# Nanobody variants against a Stenotrophomonas DUF4189 protein

The nanobody covered a patch of β-strands, bordered by loops and helices, on a DUF4189 domain-containing protein from Stenotrophomonas. This surface mixed aliphatic and aromatic side chains with polar and charged ones.

Target sequence: MRTWGAIASSKNTQDAGVSTGKRAKELAEQQALSKCASGGARDCKVDLAYFNQCASWVVPSGRSGGGQSGVGGGSTPERALFVAQLMCRNDQPGKCVEFYANCTKPIFEEF

Starting nanobody: QVQLVESGGGMVQPGGSLRLSCAASGFTSSIALMSWVRRAPGKGPEWVSTISYIGGETSYADSVKGRFTISRDNAKNTLYLQMNSLKPEDTALYYCATMYLDDGRLMTHWGQGTQVTVSS

This is the structural model for those sequences.
């Protein structure tokens, strides 16, 4: 049985949330949004919902005037990281570093 | 409860060295990033260095590259900043900061700071 994960964040605050191991896309999205909003953010949006793959979330490590996090998916952790790094913008002098990584796992039922 | 406690600050002459420590406690399992940030007298916060728990990547501000080294001891849950070739411009209150996930929620936390003074 496939499982879903999701990553959600706010563009106006520093709030974010993640979910993993959910049996449906909508459940993964709802949990990630709920975690993101738990600190009071009102503008949380899903950045990625994924199954049968890996996700990566990278953040700017240093900030002199601004930066933008990146989220990406891919068939391997390395591919997900690559996509996430393409989306991450970092003001000099810092660089983007991986904050979160996860690959979905199947759930097997037992009798 | 999450706690970050900095130590190792003090007075040192230019060219000297200090090693700062940040003892972390109260975390569950997912300490993902730890950083050093400093605030000099009359100035705003300046990022110094970051270490990623995932992958072990390090990064530094240009003003400290080659002189400062960030490291961690996972067994002690402690972050370090080795500061060599210290200059008067390095005088500041040094803070430890972290980003982590708690049950899927992004959290940030700051310590109280440790003072570093570099003067003759």
């Amino acid at each position: 049985m496939r499982t879903w994960g999701a990553i959600a964040s706010s563009k106006n605050t520093q709030d974010a949330g993640v979910s993993t191991g959910k049996r449906a896309k909508e459940l993964a999205e709802q949990q990630a949004l709920s975690k993101c909003a738990s600190g009071g953010a009102r503008d949380c949006k899903v950045d990625l919902a994924y199954f049968n793959q890996c996700a990566s979330w990278v953040v700017p490590s240093g900030r002199s005037g601004g930066g933008q996090s990146g989220v990406g998916g891919g068939s391997t952790p390395e591919r997900a990281l690559f996509v996430a790094q393409l989306m991450c913008r970092n003001d000099q002098p810092g660089k983007c570093v991986e904050f979160y990584a996860n690959c979905t796992k199947p759930i097997f039922e037992e009798f | 409860q999450v706690q970050l406690v900095e130590s190792g600050g003090g007075m040192v002459q230019p060219g000297g060295s200090l090693r700062l420590s940040c003892a972390a406690s109260g975390f569950t399992s997912s300490i993902a990033l730890m950083s050093w940030v400093r605030r000099a007298p009359g100035k705003g916060p300046e990022w110094v260095s970051t270490i990623s728990y995932i992958g072990g990547e390090t990064s530094y501000a240009d003003s400290v590259k080659g002189r400062f080294t960030i490291s961690r001891d996972n067994a002690k849950n402690t972050l370090y900043l080795q500061m060599n070739s210290l200059k008067p411009e390095d005088t500041a209150l040094y803070y430890c900061a972290t980003m982590y996930l708690d049950d899927g929620r992004l959290m940030t936390h700051w310590g109280q700071g440790t003072q570093v003074t570099v003067s003759s």

All structures and outcomes here were computed, and none was measured. Residues are numbered sequentially along each chain, without an antibody numbering scheme. Each candidate was built on and compared with the template, the best design so far, and its swaps were carried forward only if it ranked higher.

## 1. I54N and L106I

Under I54N and L106I, the predicted interface became much weaker. In the template, Ile54 in CDR2 lay against target Glu98, Phe99 and Tyr100. Leu106 in CDR3 touched target Ala16, Trp57 and Phe99, with a backbone hydrogen bond to Ala16. The candidate could not be placed reliably, and neither swap could be blamed alone.

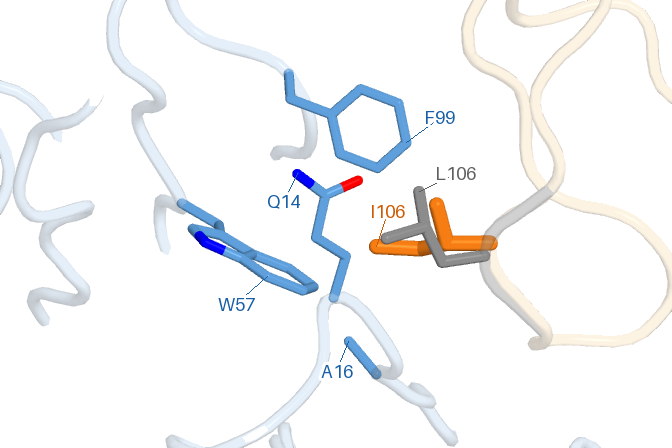
L106I beside target Ala16, Trp57 and Phe99, with the old side chain gray, the new one orange and target residues blue. Only one of the repeated predictions is pictured each time, with dashes for its possible hydrogen bonds; the text goes by what most predictions agree on, which may be fewer bonds.

## 2. R105H

Per the model, binding after R105H moved downward from the template. Arg105 in CDR3 had rested against target Ser38 and hydrogen-bonded to it. The shorter histidine may not have reached that helix, though no dependable pose showed this.

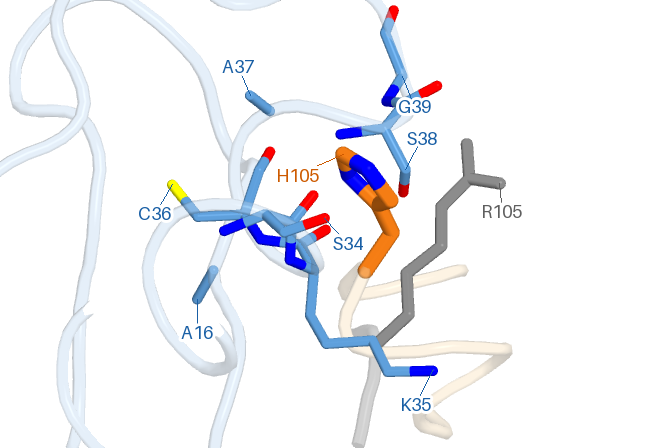
R105H laid onto the template's pose, near target Lys35 and Ser38.

## 3. I54H

For the I54H variant, predicted binding stayed about the same. Histidine gave up the isoleucine's packing against target Glu98, Phe99 and Tyr100, and binder Ser52 lost its hydrogen bond to the Glu98 backbone. The contacts did not explain why this cost so little.

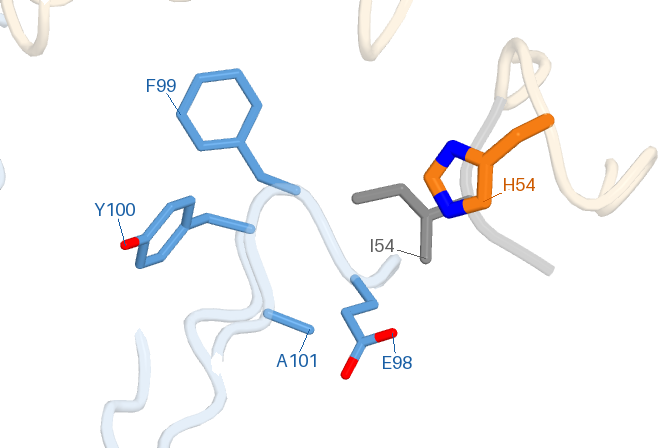
I54H beside target Glu98, Phe99, Tyr100 and Ala101.

## 4. Y100P

With Y100P, the modelled interface weakened. The binder's Tyr100, in CDR3, had only grazed target Phe99, and the candidate had no clear binding position. With so little direct contact at stake, the tyrosine may have been supporting the loop's shape.

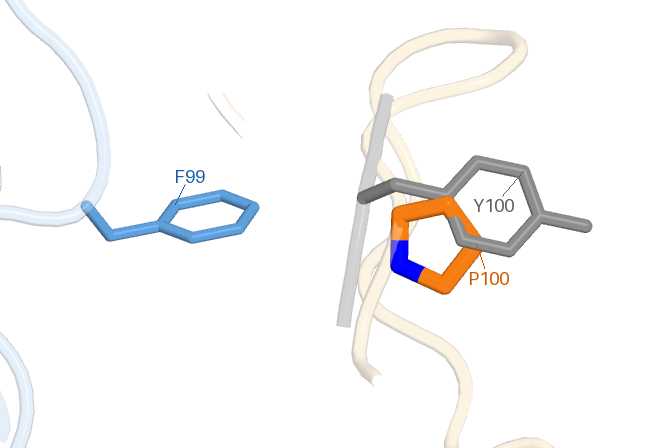
Y100P superimposed on the template's pose, next to target Phe99.

## 5. E57R and L101F

Computed binding fell steeply after E57R and L101F. Glu57 in CDR2 had skimmed target Lys95 through Glu98, while Leu101 in CDR3 nestled among target Val18, Phe99 and Tyr100. A phenyl ring might have crowded that site, or arginine been repelled by Lys95, but no trustworthy pose emerged.

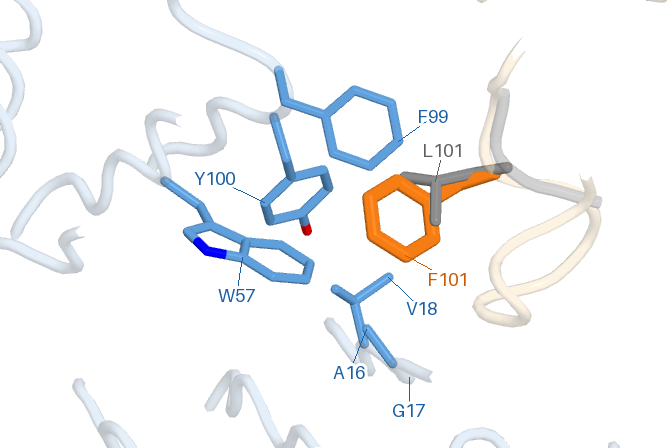
L101F among target Val18, Trp57, Phe99 and Tyr100.

## 6. L106P

For the L106P variant, predicted binding improved greatly. Proline kept the leucine's packing against target Ala16, Trp57 and Phe99 but, having no amide hydrogen, lost the backbone bond to Ala16. Its ring plausibly stiffened CDR3 in a suitable shape while still offering a nonpolar face to the aromatics. This candidate became the template.

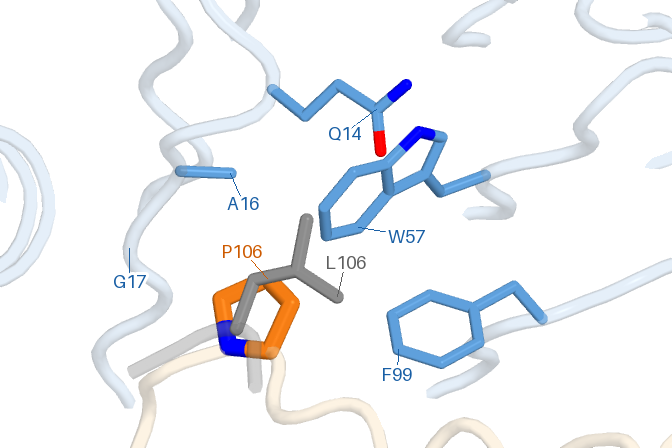
L106P beside target Ala16, Trp57 and Phe99.

## 7. I54V, E57D and P106A

Under I54V, E57D and P106A, the interface was predicted to become far weaker. Binder Val54 kept target Glu98 but lost Phe99. Binder Asp57 formed a salt bridge to target Lys95 in place of the glutamate's packing and its bond to the Glu98 backbone. Binder Ala106 regained the backbone bond to target Ala16 but lost Trp57. All three side chains shrank, so reduced packing was a plausible shared cause.

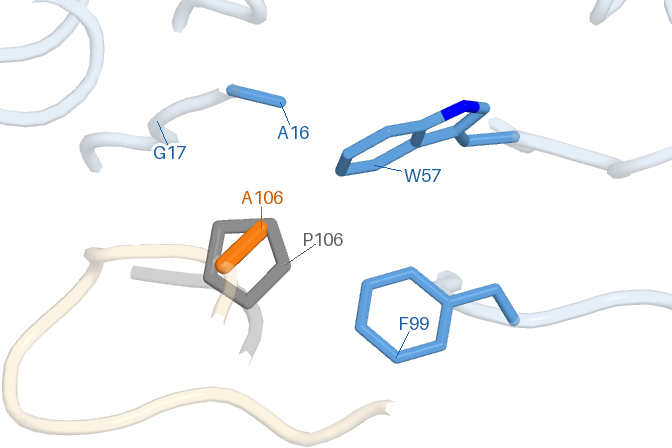
P106A next to target Ala16, Trp57 and Phe99.

## 8. G55R

Per the model, binding after G55R moved neither up nor down. Gly55 in CDR2 had scarcely met target Glu98, whereas arginine formed salt bridges with target Glu78 and Glu98 and leaned on Leu81. Binder Ile54 gained target Tyr100 and Ala101, but binder Glu57 stopped packing against target Lys95 and Val97. Gains and losses may have cancelled, and the template stood.

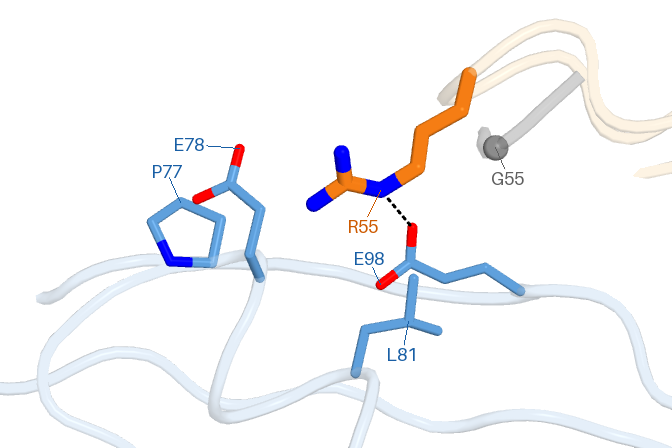
G55R with target Pro77, Glu78, Leu81 and Glu98.

## 9. I54R and M99W

For the variant with I54R and M99W, expected binding deteriorated sharply. In CDR3, Trp99 reached target Val59 and Arg63 as well as Phe99, which the methionine had touched, and binder Ile31 gained target Tyr100. However, binder Arg54 held no lasting contact, and binder Ala32, Ser52 and Glu57 lost their respective contacts with target Phe99, Glu98 and Lys95. The added bulk may have disturbed the fit along that strand.

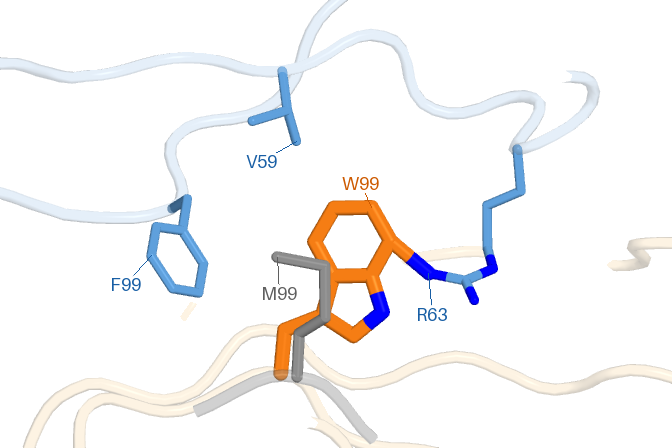
M99W beside target Val59, Arg63 and Phe99.

## 10. R105N and P106Y

Under R105N and P106Y, the computed interface became much weaker. Binder Arg105 had engaged target Lys35 and Ser38, and binder Pro106 had fitted against target Ala16, Trp57 and Phe99. Asparagine may have been too short or tyrosine too large, but the candidate's placement was uncertain.

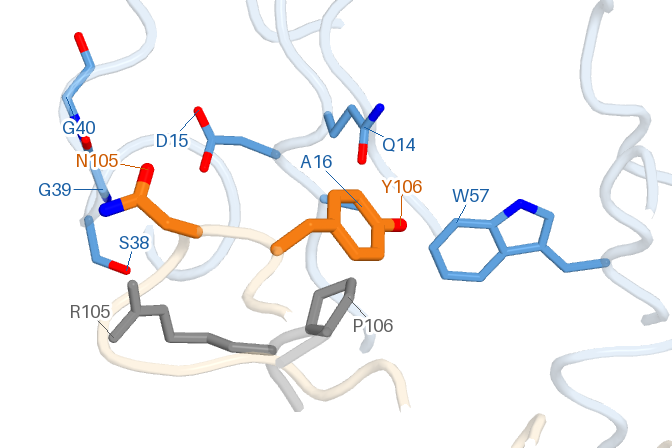
R105N and P106Y laid onto the template's pose, near target Ala16, Ser38 and Trp57.

## 11. Y100T and R105Q

Modelled binding after Y100T and R105Q dropped far below the template's. These CDR3 swaps removed the tyrosine that brushed target Phe99 and the arginine that met target Lys35 and Ser38. No reliable pose resulted, as with the earlier single swaps at each position.

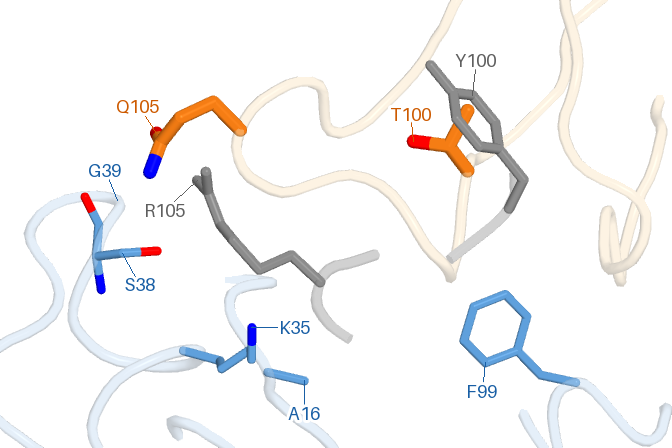
Y100T and R105Q overlaid on the template's pose, with target Lys35, Ser38 and Phe99.

## 12. A32I, S52R and L101P

For the variant carrying A32I, S52R and L101P, predicted binding deteriorated greatly. Ala32 in CDR1 had touched target Phe99, binder Ser52 had bonded to the target's Glu98 backbone, and binder Leu101 had covered target Val18, Phe99 and Tyr100. Crowding or a distorted CDR3 could each have contributed, and there was no convincing pose to consult.

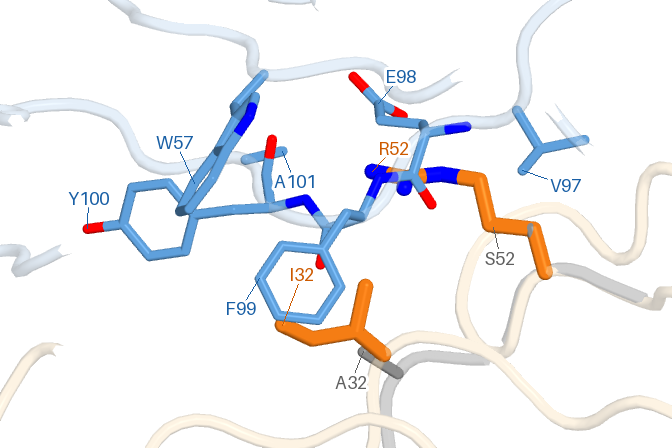
S52R and A32I laid onto the template's pose, near target Val97, Glu98 and Phe99.

## 13. Y100M

Under Y100M, the predicted interface became far weaker. Binder Tyr100 had made only glancing contact with target Phe99, yet the candidate could not be positioned with confidence. Since flexible methionine and rigid proline both fared poorly, the tyrosine side chain itself probably helped organize CDR3.

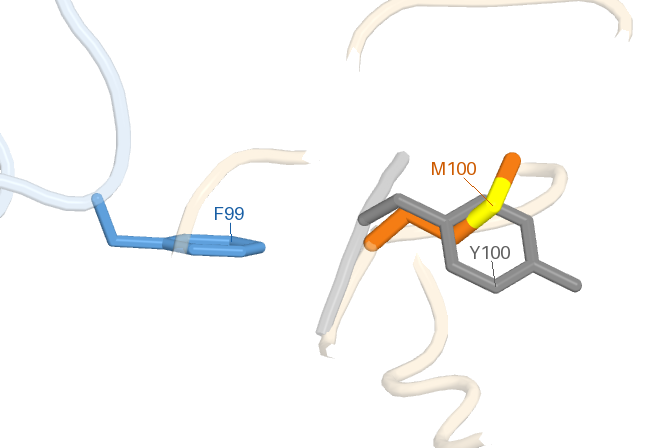
Y100M overlaid on the template's pose, beside target Phe99.

## 14. A32S

Per the model, binding after A32S moved downward. Binder Ala32 had sat against target Phe99, whereas serine hydrogen-bonded to target Asp15 and touched Ala16, with the nanobody in a different pose. A hydroxyl may have suited the aromatic surface less well than a bare methyl group.

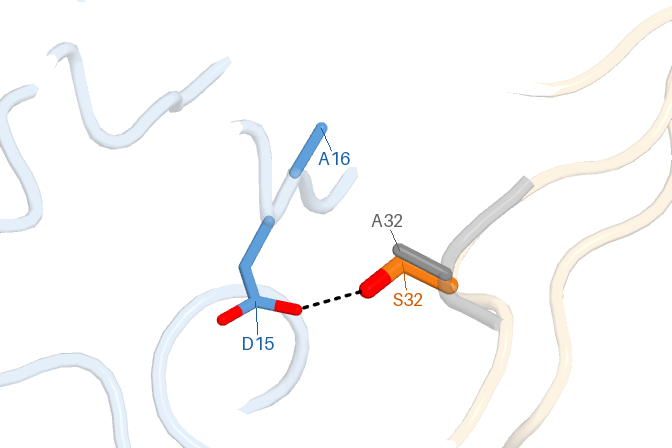
A32S near target Asp15 and Ala16, with the old binder laid onto the new pose.

## 15. G55R and T108R

For the variant with G55R and T108R, computed binding improved. Binder Arg55 paired with target Glu78 and lay against Leu81, and packing at binder Ile54 and Glu57 shifted as in candidate 8. In CDR3, Arg108 hydrogen-bonded to target Gln14, where threonine had made no stable contact. Because G55R alone had been neutral, the gain probably came from T108R or from the combination. Both swaps entered the template.

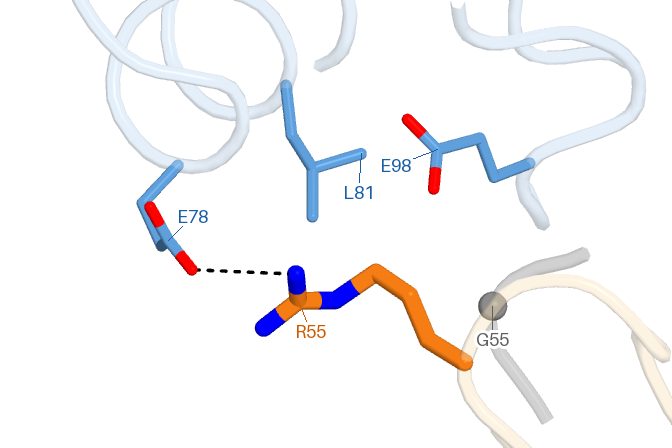
G55R beside target Glu78, Leu81 and Glu98.

## 16. I54Y, E57M and M99L

Under I54Y, E57M and M99L, the modelled interface became stronger. Binder Tyr54 covered target Glu98 through Ala101, as isoleucine had, and binder Leu99 stayed on target Phe99. Binder Met57 traded a bond to the target's Glu98 backbone for packing against Val97 and Glu98. Removing a negative charge near Glu98 may have helped, though no swap was tested alone. All three were carried forward.

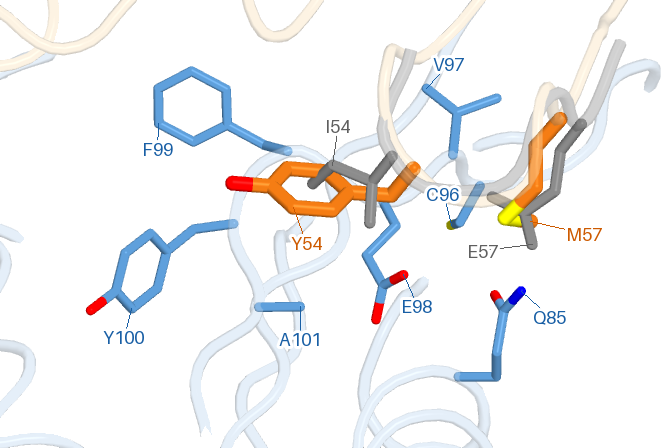
I54Y and E57M along target Val97, Glu98, Phe99, Tyr100 and Ala101.

## 17. S52D

Predicted binding after S52D fell below the template's. Binder Asp52 kept the bond to the target's Glu98 backbone and added packing against Val97 and Glu98. Binder Trp47, Thr50 and Ser59 gained contacts with target loops, while binder Met57 lost Glu98. Burying a carboxylate near that glutamate may have cost more than the new contacts returned.

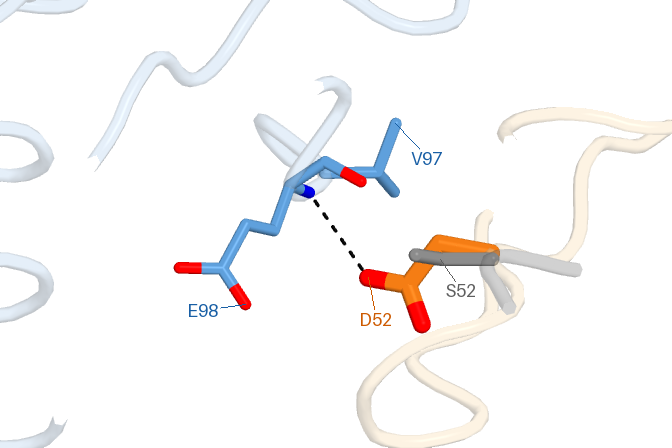
S52D beside target Val97 and Glu98.

## 18. Y54L, D103N and P106D

For the variant with Y54L, D103N and P106D, expected binding deteriorated steeply. The swaps removed the ring lying along target Glu98 through Ala101, neutralized the CDR3 salt-bridge partner of target Lys35, and put a charge where proline had met target Ala16 and Phe99. Any of these could have hurt, and the pose was unresolved.

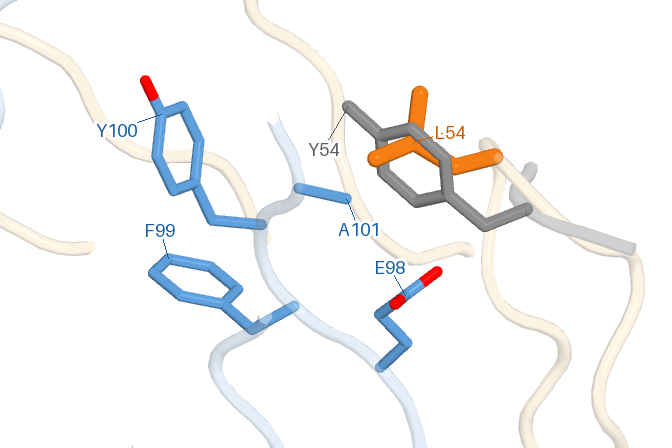
Y54L next to target Glu98, Phe99, Tyr100 and Ala101.

## 19. Y54I and R108L

Under Y54I and R108L, the predicted interface became weaker. Binder Ile54 touched the same target residues as tyrosine, Glu98 through Ala101. Binder Arg108 had only brushed target Gln14 in this template, and leucine found no steady partner. These small contact changes did not settle which swap mattered.

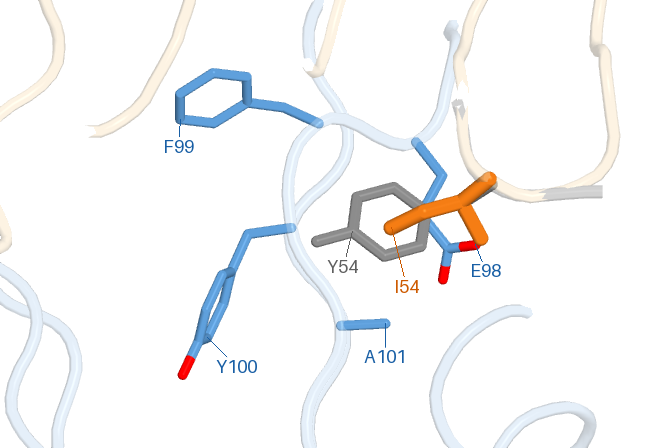
Y54I beside target Glu98, Phe99, Tyr100 and Ala101.

## What the predictions favor

Candidate 16 was the best design overall, with predicted binding far better than the start's and a confidently modelled interface. It carried I54Y, G55R, E57M, M99L, L106P and T108R.

Final nanobody: QVQLVESGGGMVQPGGSLRLSCAASGFTSSIALMSWVRRAPGKGPEWVSTISYYRGMTSYADSVKGRFTISRDNAKNTLYLQMNSLKPEDTALYYCATLYLDDGRPMRHWGQGTQVTVSS

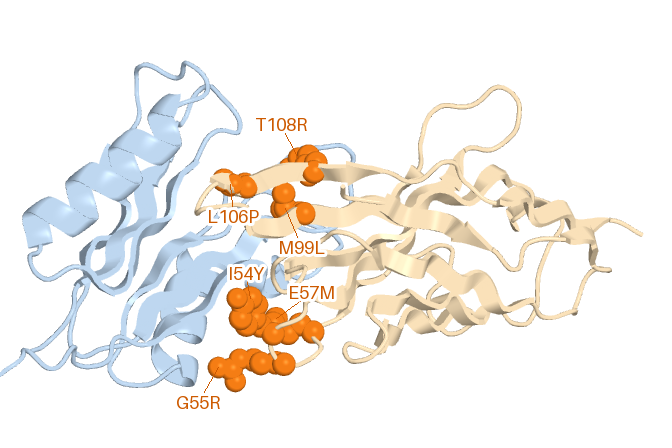
The whole final complex, with the target pale blue, the binder pale orange and side chains that differ from the start as orange spheres.

The predictions favor a binder that surrounds target Phe99 with small or medium nonpolar side chains, here Ala32, Leu33, Leu99, Leu101 and Pro106. Proline at 106 has the clearest support, since it alone gave a large predicted gain despite costing a hydrogen bond.

Along the target strand from Val97 to Ala101, the favored CDR2 has a small, neutral Ser52, with Tyr54 and Met57 for packing, while its Arg55 faces target Glu78 and Glu98. The last three, like binder Leu99 and Arg108, came with predicted gains only in combinations. In CDR3, the predictions favor keeping Tyr100, probably for loop shape, and Arg105 against target Ser38. The best design also retains Asp103 opposite target Lys35 and the backbone bond from Gly104 to target Val18, though neither was tested alone.

The binder swaps to avoid, by these predictions, are serine at 32, aspartate at 52, and replacements of Tyr100 or Arg105. Extra bulk at 99, 101 or 106 is also suspect, although it was only tried alongside other swaps.